User: Here is a nanobody designed against holo-[acyl-carrier-protein] synthase from Actinomycetota.

Target: MIPVAVGTDVVEVDRIRRALDRTPTLEARVFTSDEIAYCRAAREPWQRFAARWAAKEAVIKCLGGGLPGLDPHGIEVAHLADGAPTVRLSGDVRRRAEERGIERWLVSLSHERTVATATAIALAAM

Starting nanobody: QVQLQESGGGLVQAGGSLRLSCAASGRTDDIVTMGWFRQAPGKEREFVAAVNLISGNIYNADSVKGRFTISRDNAKNTVSLQMNSLKPEDTAVYYCAADNGMWASRKSIDYWGQGTQVTVSS

This is the structural model for those sequences.
């Protein structure tokens, strides 16, 4: 497996909180039901939402960026058995990754009170 | 319930510049992405550039990267496309688009403008 792309994103937690509060349908359009459940299990869910938003942006950057046809709902942050984060792709996002020969993803998410960040690495076979 | 109004198209010589503008009005609170598509005669509508209004992230098609710059005015729900180093192959009708997600395929885009003609002569 060879890394073929890296994407990173940083987002202000409060910007995500205000957007989700202002626009009632946005949460479900961006996040899967499993992601929502995970985020809302925290007393302060906004850091978790912001980190997942950053992860989706990081994946989009790996896929060439500039593709408003990539549905963030199709980029799901999940966890491996050991608790490490991973991404699952579906729909048009999965097809785009397959077209680019991408077979696996590495992802890392981090946050503080005000900022969330994520990094995604796309891996292809040679 | 969102209306998009383009402006700034026209005729320009190769190597020249144009600036397109798109203003959104109506119920704009749900808009996540705004951007530009273009359609040359006999071709399908293709993505040009977009900005995510929540994150501020900017996306460009490879064919225009380094030549076109999308920007936003937060106060007016307006995006602009600065087009530099124009080539005859940039000749097209340019459409403003707005979407409630990060997606913009032709069928998933929620709102389209009327289009503005850009013609680049050699």
């Amino acid at each position: 497996m060879i890394p073929v792309a890296v994407g990173t994103d940083v987002v202000e937690v409060d910007r995500i909180r205000r957007a989700l509060d202002r626009t009632p349908t946005l949460e479900a359009r961006v996040f899967t039901s499993d992601e929502i459940a995970y985020c809302r299990a925290a007393r302060e869910p906004w850091q978790r939402f912001a980190a997942r938003w950053a992860a989706k942006e990081a994946v989009i950057k790996c896929l060439g960026g500039g593709l408003p046809g990539l549905d963030p709902h199709g980029i799901e942050v999940a966890h491996l058995a050991d608790g490490a984060p991973t991404v699952r792709l579906s729909g048009d996002v999965r097809r785009r990754a397959e077209e680019r020969g991408i077979e696996r993803w590495l992802v890392s998410l981090s946050h503080e009170r005000t900022v969330a960040t994520a990094t995604a690495i796309a891996l292809a076979a040679m | 319930q969102v209306q998009l109004q383009e402006s700034g198209g026209g005729l320009v010589q190769a190597g020249g510049s144009l600036r397109l503008s798109c203003a959104a009005s109506g119920r704009t609170d749900d808009i996540v992405t705004m951007g530009w598509f273009r359609q040359a005669p006999g071709k399908e509508r293709e993505f040009v550039a977009a900005v995510n209004l929540i994150s501020g992230n900017i996306y460009n098609a490879d064919s225009v990267k380094g030549r076109f710059t999308i920007s936003r005015d937060n106060a007016k729900n307006t995006v602009s496309l600065q087009m530099n180093s124009l080539k005859p192959e940039d000749t097209a009708v340019y459409y403003c688009a707005a979407d409630n997600g990060m997606w913009a395929s032709r069928k998933s885009i929620d709102y389209w403008g009327q289009g503005t003609q850009v013609t680049v002569s050699s």

How does it sit?

Model: Structures and outcomes here are computed predictions, not assay measurements. Numbering is sequential along each chain. Binder CDR1 lies against target T23, L26 and W53, while CDR2 reaches R15, A19, D9 and E57. CDR3 touches target R29, W53, E57 and the loop around G69, which framework F47 also meets. Each variant is compared with the parent, the best design so far.

User: Binder T33 has no steady contact, and D99 grazes target R29. Does T33→L with D99→P improve or worsen predicted binding?

Model: It worsens it greatly, and no reliable pose emerges. Proline may distort the base of CDR3, but the substitutions cannot be separated.

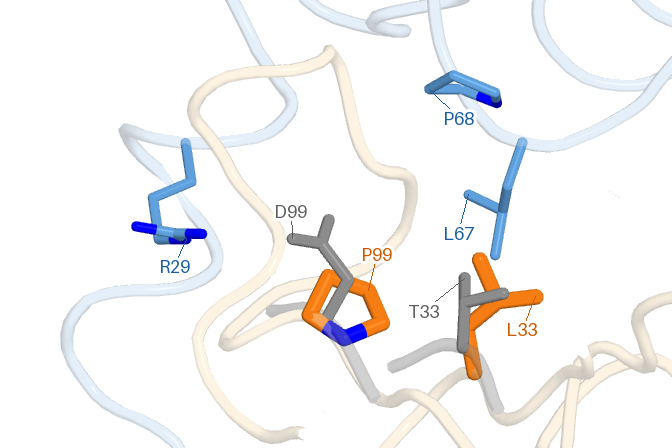
T33→L and D99→P near target R29, L67 and P68, with old side chains gray, new ones orange and target residues blue. Each close-up shows one of several predicted models, with close polar atoms joined by dashes; a bond that most other predictions lack is treated as absent in the text.

User: Binder S105 brushes target P68 and G69. Is S105→L a predicted improvement or a liability?

Model: Neither; it looks neutral. Leucine only skims G69, apparently finding little to bury itself against.

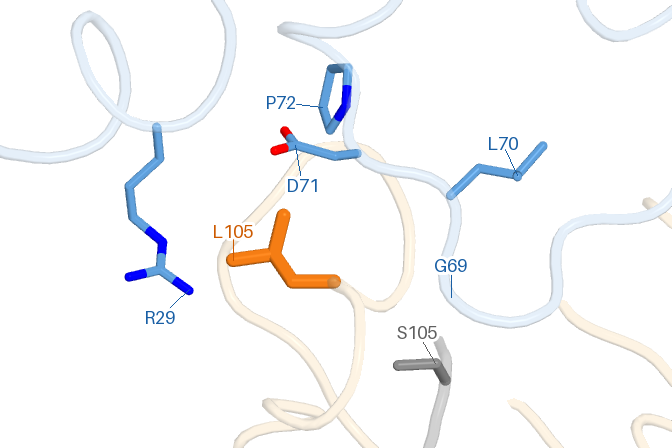
S105→L near target G69, L70 and D71.

User: In CDR2, I54 packs against target A19 and W53, with a backbone hydrogen bond to R15; G56 has no steady contact. Does I54→H with G56→L gain or lose predicted affinity?

Model: It loses a great deal, with no dependable pose. Polar histidine may suit that hydrophobic patch poorly, or leucine may crowd the loop.

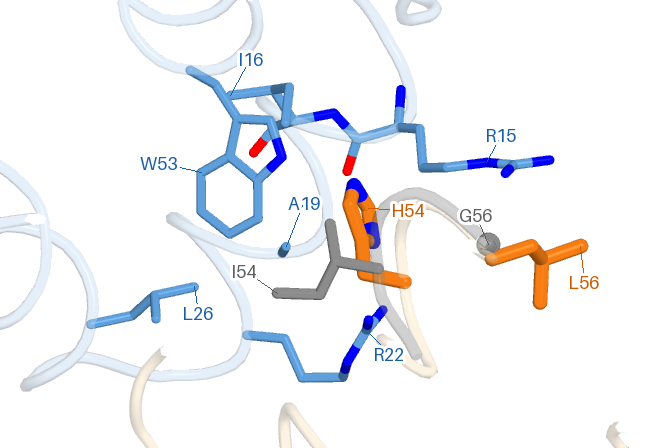
I54→H and G56→L near target R15, A19 and W53.

User: Binder D110 forms a salt bridge with target R29. Is D110→F, together with I54→A at the A19 patch, predicted to bind more strongly?

Model: No, far more weakly, and the pose becomes uncertain. Phenylalanine cannot pair with arginine's charge and alanine offers less packing, so either could contribute.

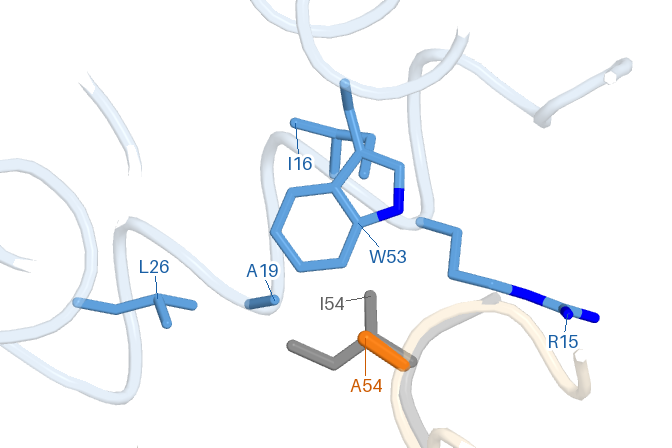
I54→A near target R15, A19 and W53.

User: What about I54→A with D99→Y, replacing the aspartate that grazes target R29? Is predicted binding better or worse?

Model: About the same. Binder A54 just reaches target R15 and A19, and Y99 makes no steady contact. Since alanine is tolerated here, D110→F becomes the likelier cause of the previous loss.

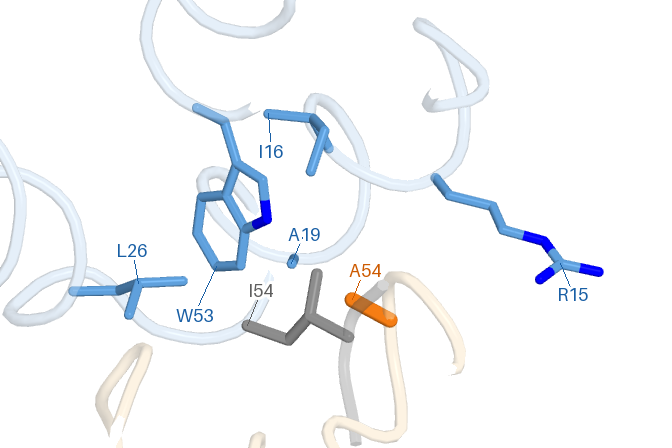
I54→A beside target A19, L26 and W53.

User: In CDR3, M102 rests against target W53, E57 and P72. Does M102→R help or hurt in the prediction?

Model: It hurts, leaving no reliable pose. Despite the nearby E57, this site probably prefers a hydrophobic side chain to a buried charge.

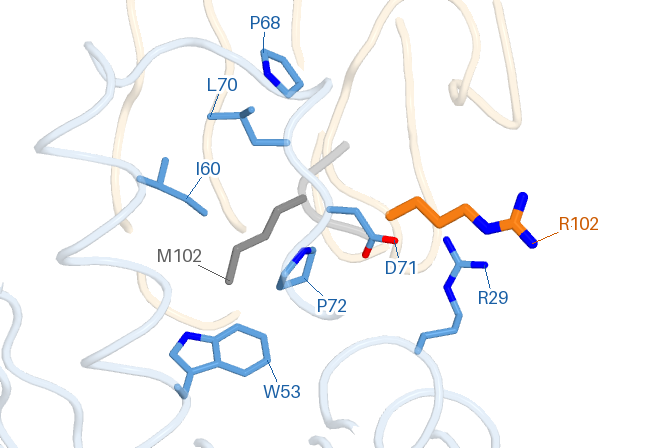
M102→R near target W53, I60 and P72.

User: Binder A104 shares a backbone hydrogen bond with target G69. Does A104→L gain or lose predicted affinity?

Model: It gains, and becomes the parent. The bond persists, while neighboring W103 adds packing against target K56 and a hydrogen bond to E57, though binder S55 loses its own bond to E57. Leucine may act indirectly by settling CDR3.

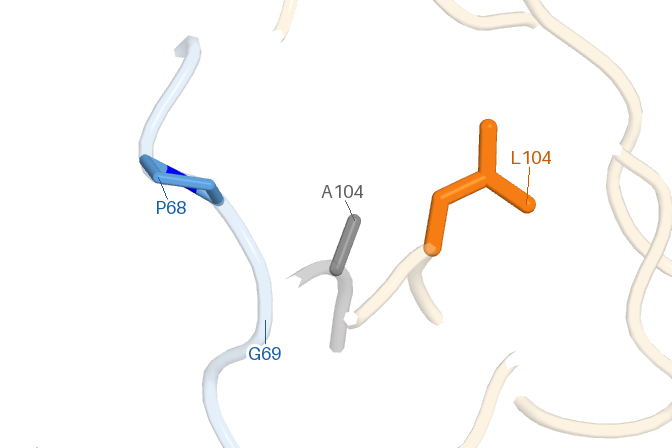
A104→L beside target P68 and G69.

User: In this parent, D99 forms a salt bridge with target R29, which binder S108 grazes. Is D99→L with S108→T predicted to be stronger?

Model: No, about equal. Binder L99 hardly reaches R29 and T108 has no steady contact. This bridge seems dispensable, perhaps because D110 can pair with the same arginine.

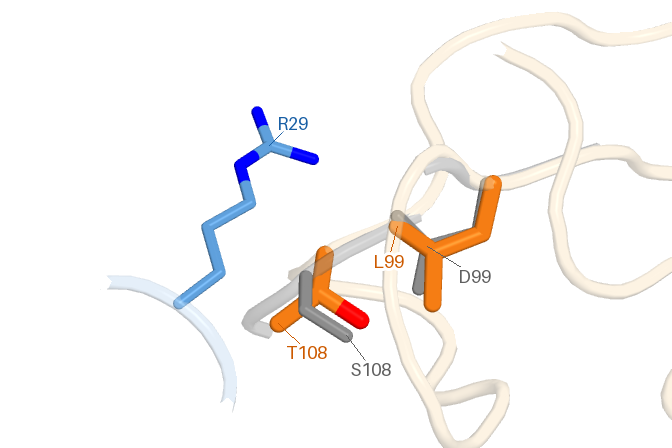
D99→L and S108→T near target R29.

User: Binder S105 now lies against target G69. Does S105→N improve or worsen predicted binding?

Model: Neither. Asparagine lies against G69 too, so one small polar residue seems to stand in for another.

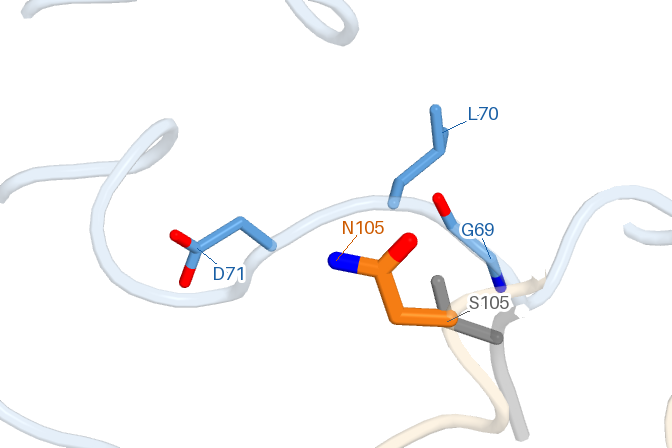
S105→N near target G69, L70 and D71.

User: In CDR1, D30 contacts target T23; in CDR3, G101 brushes L26 and R29. Is D30→R with G101→N a predicted improvement or a liability?

Model: An improvement, and both are carried forward. Binder R30 keeps T23 and hydrogen-bonds to the backbone of target R22, while N101 packs against P72; L104 loses its bond to G69. Both longer side chains reach more of the target, so either could be responsible.

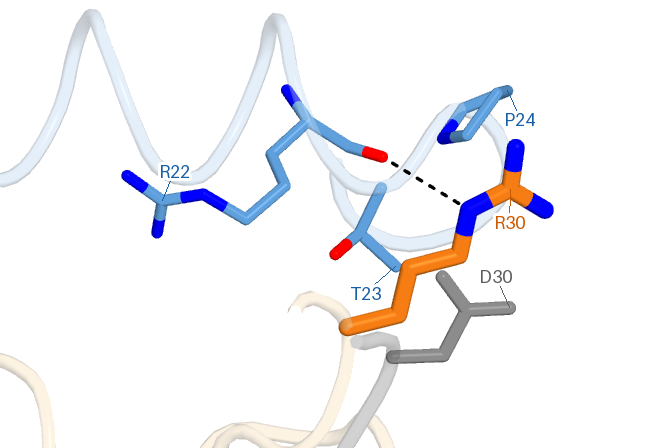
D30→R beside target R22, T23 and P24.

User: Binder V32 sits against target L26, and S55 skims W53 and E57. Does V32→L with S55→G gain or lose predicted affinity?

Model: Neither. Binder L32 adds target A19, but I54 stops packing against A19 and R15, and G55 has no steady contact. The packing seems merely redistributed.

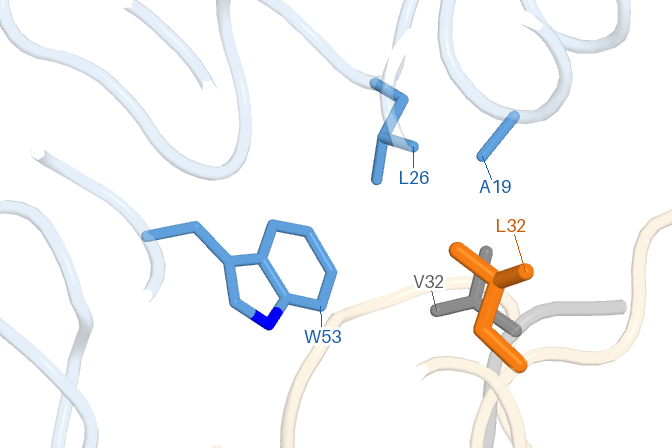
V32→L near target A19, L26 and W53.

User: Binder G56 has no steady contact, and S105 brushes target G69 and L70. Is G56→D with S105→N predicted to be stronger?

Model: Yes, and it becomes the parent. Binder D56 forms a salt bridge with target R15, N57 gains a hydrogen bond to K61, and N105 rests on G69. S105→N alone was neutral in an earlier parent, so the new charge pair is the likelier cause.

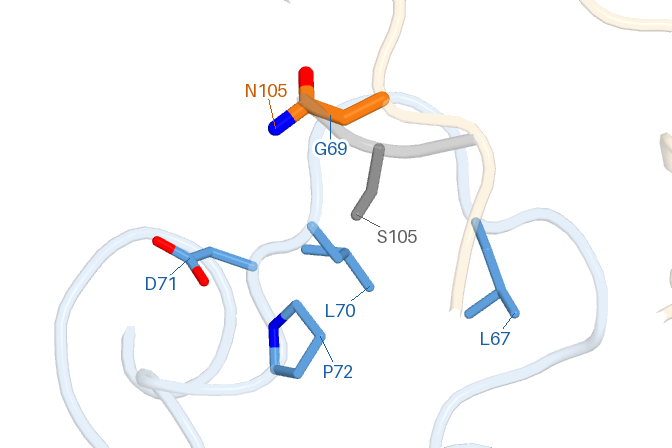
S105→N near target L67, G69 and L70.

User: Binder R106 grazes target P68 and G69. Does R106→V improve or worsen predicted binding?

Model: Neither. Valine still skims G69, suggesting a peripheral position whose charge matters little.

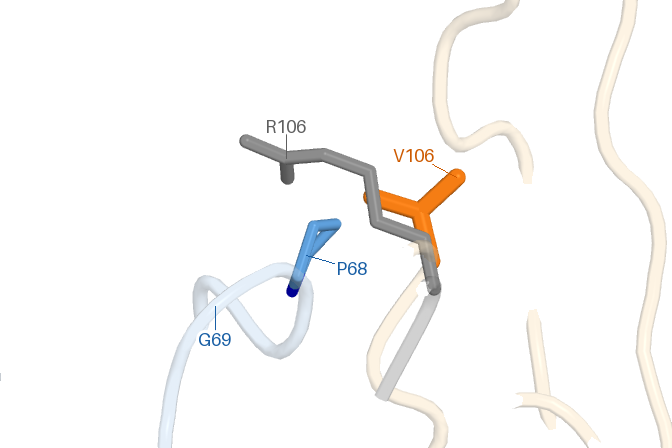
R106→V beside target P68 and G69.

User: Binder L53 has no steady contact, while M102 nestles among target V30, W53, K56, E57 and P72. Does L53→K with M102→L help or hurt in the prediction?

Model: It hurts. Binder L102 keeps all those neighbors, K53 edges toward target R15, and R30 loses its bond to R22. Like charges may repel, or branched leucine may fit less well than flexible methionine.

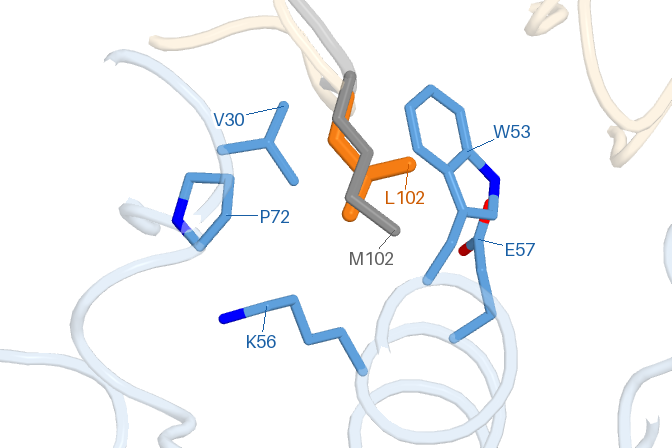
M102→L among target V30, W53, K56, E57 and P72.

User: Binder D99 pairs with target R29, and L104 brushes L67, P68 and G69. Does D99→E with L104→Y gain or lose predicted affinity?

Model: It loses. Binder E99 drops the bridge, Y104 only brushes the same loop, and W103 loses its hydrogen bond to target E57. Losing that bridge was tolerated before, so tyrosine unsettling CDR3 is the likelier explanation.

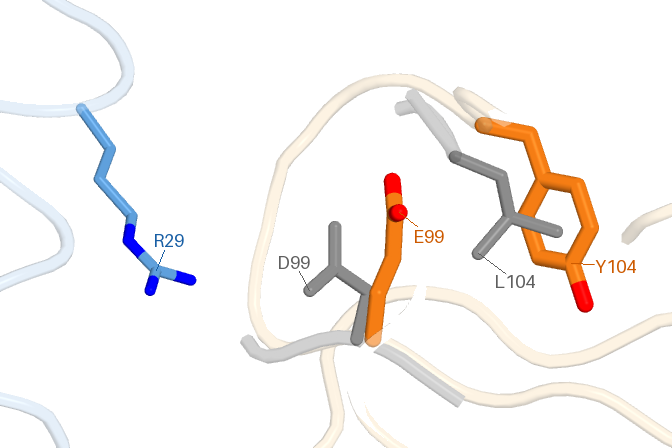
L104→Y and D99→E, with target R29.

User: Binder R30 packs against target R22 and T23 and bonds to the R22 backbone; I109 has no steady contact. Is R30→S with I109→V predicted to be stronger?

Model: No, about equal. Binder S30 touches T23 and makes a backbone hydrogen bond to it, while V109 stays clear of the target. Arginine therefore seems optional here.

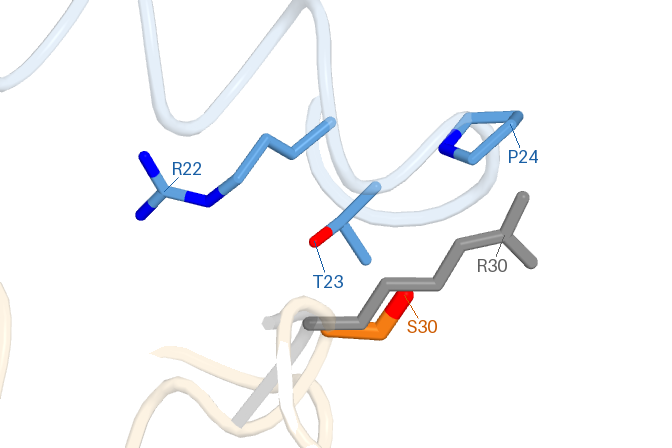
R30→S beside target R22, T23 and P24.

User: Binder S55 skims target V11, W53 and E57, and N105 rests on G69. Does S55→V with N105→H improve or worsen predicted binding?

Model: It worsens it. Binder H105 bonds to the G69 backbone and adds target L70 and D71, while V55 makes only glancing contacts. However, binder I54 loses its packing on W53 and N57 its bond to D9. Valine may displace CDR2, though neither substitution is isolated.

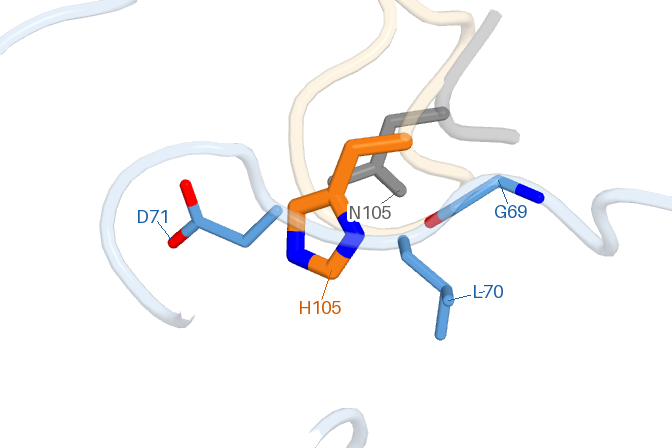
N105→H beside target G69, L70 and D71.

User: Binder N52 grazes target W53 and E57. Is N52→L, with R30→S at the R22 contact, a predicted improvement or a liability?

Model: A liability. Binder S30 keeps only T23, L52 still grazes the same pair, and N57 loses its packing on E57 and its bond to K61. R30→S was tolerated before, so leucine probably disturbs this polar network.

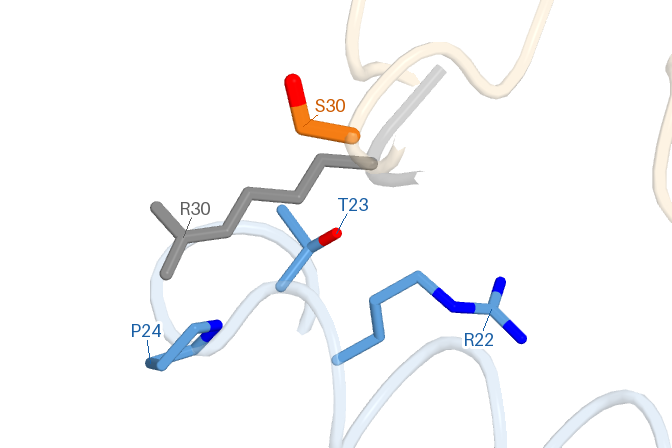
R30→S near target R22, T23 and P24.

User: Which design is best overall, and what does this target want?

Model: The best carries D30→R, G56→D, G101→N, A104→L and S105→N, with a confident modelled interface and far better predicted binding than the start.

Best design: QVQLQESGGGLVQAGGSLRLSCAASGRTDRIVTMGWFRQAPGKEREFVAAVNLISDNIYNADSVKGRFTISRDNAKNTVSLQMNSLKPEDTAVYYCAADNNMWLNRKSIDYWGQGTQVTVSS

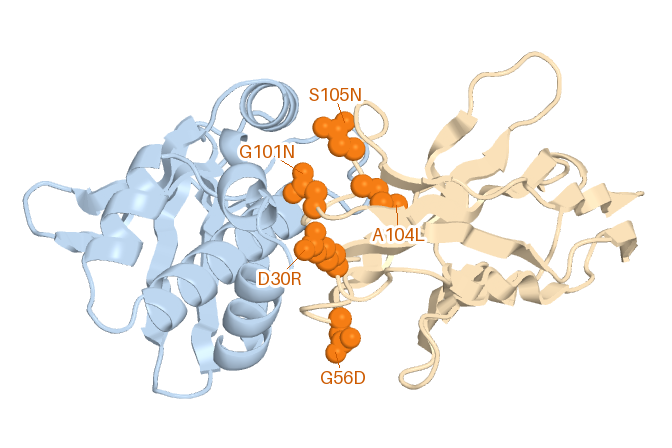
The whole complex, with the target pale blue, the binder pale orange and side chains that differ from the start as orange spheres.

The predictions favor a hydrophobic CDR3 core: M102 among target V30, W53 and P72, and W103 against K56, I60 and the L70 loop, with leucine beside it at 104. Binder V32 and I54 cover target L26, A19 and W53, with some latitude in size. Around these, they favor acidic side chains facing target arginines, D56 at R15 and D110 at R29, and polar N57 bonding to D9, E57 and K61. Binder positions 30, 105 and 106 tolerate some variety.

They disfavor arginine at binder position 102. Judging only from paired substitutions, they also caution against losing D110, proline at 99, tyrosine at 104, lysine at 53, and hydrophobic replacements at 52 or 55 beside the polar CDR2 contacts.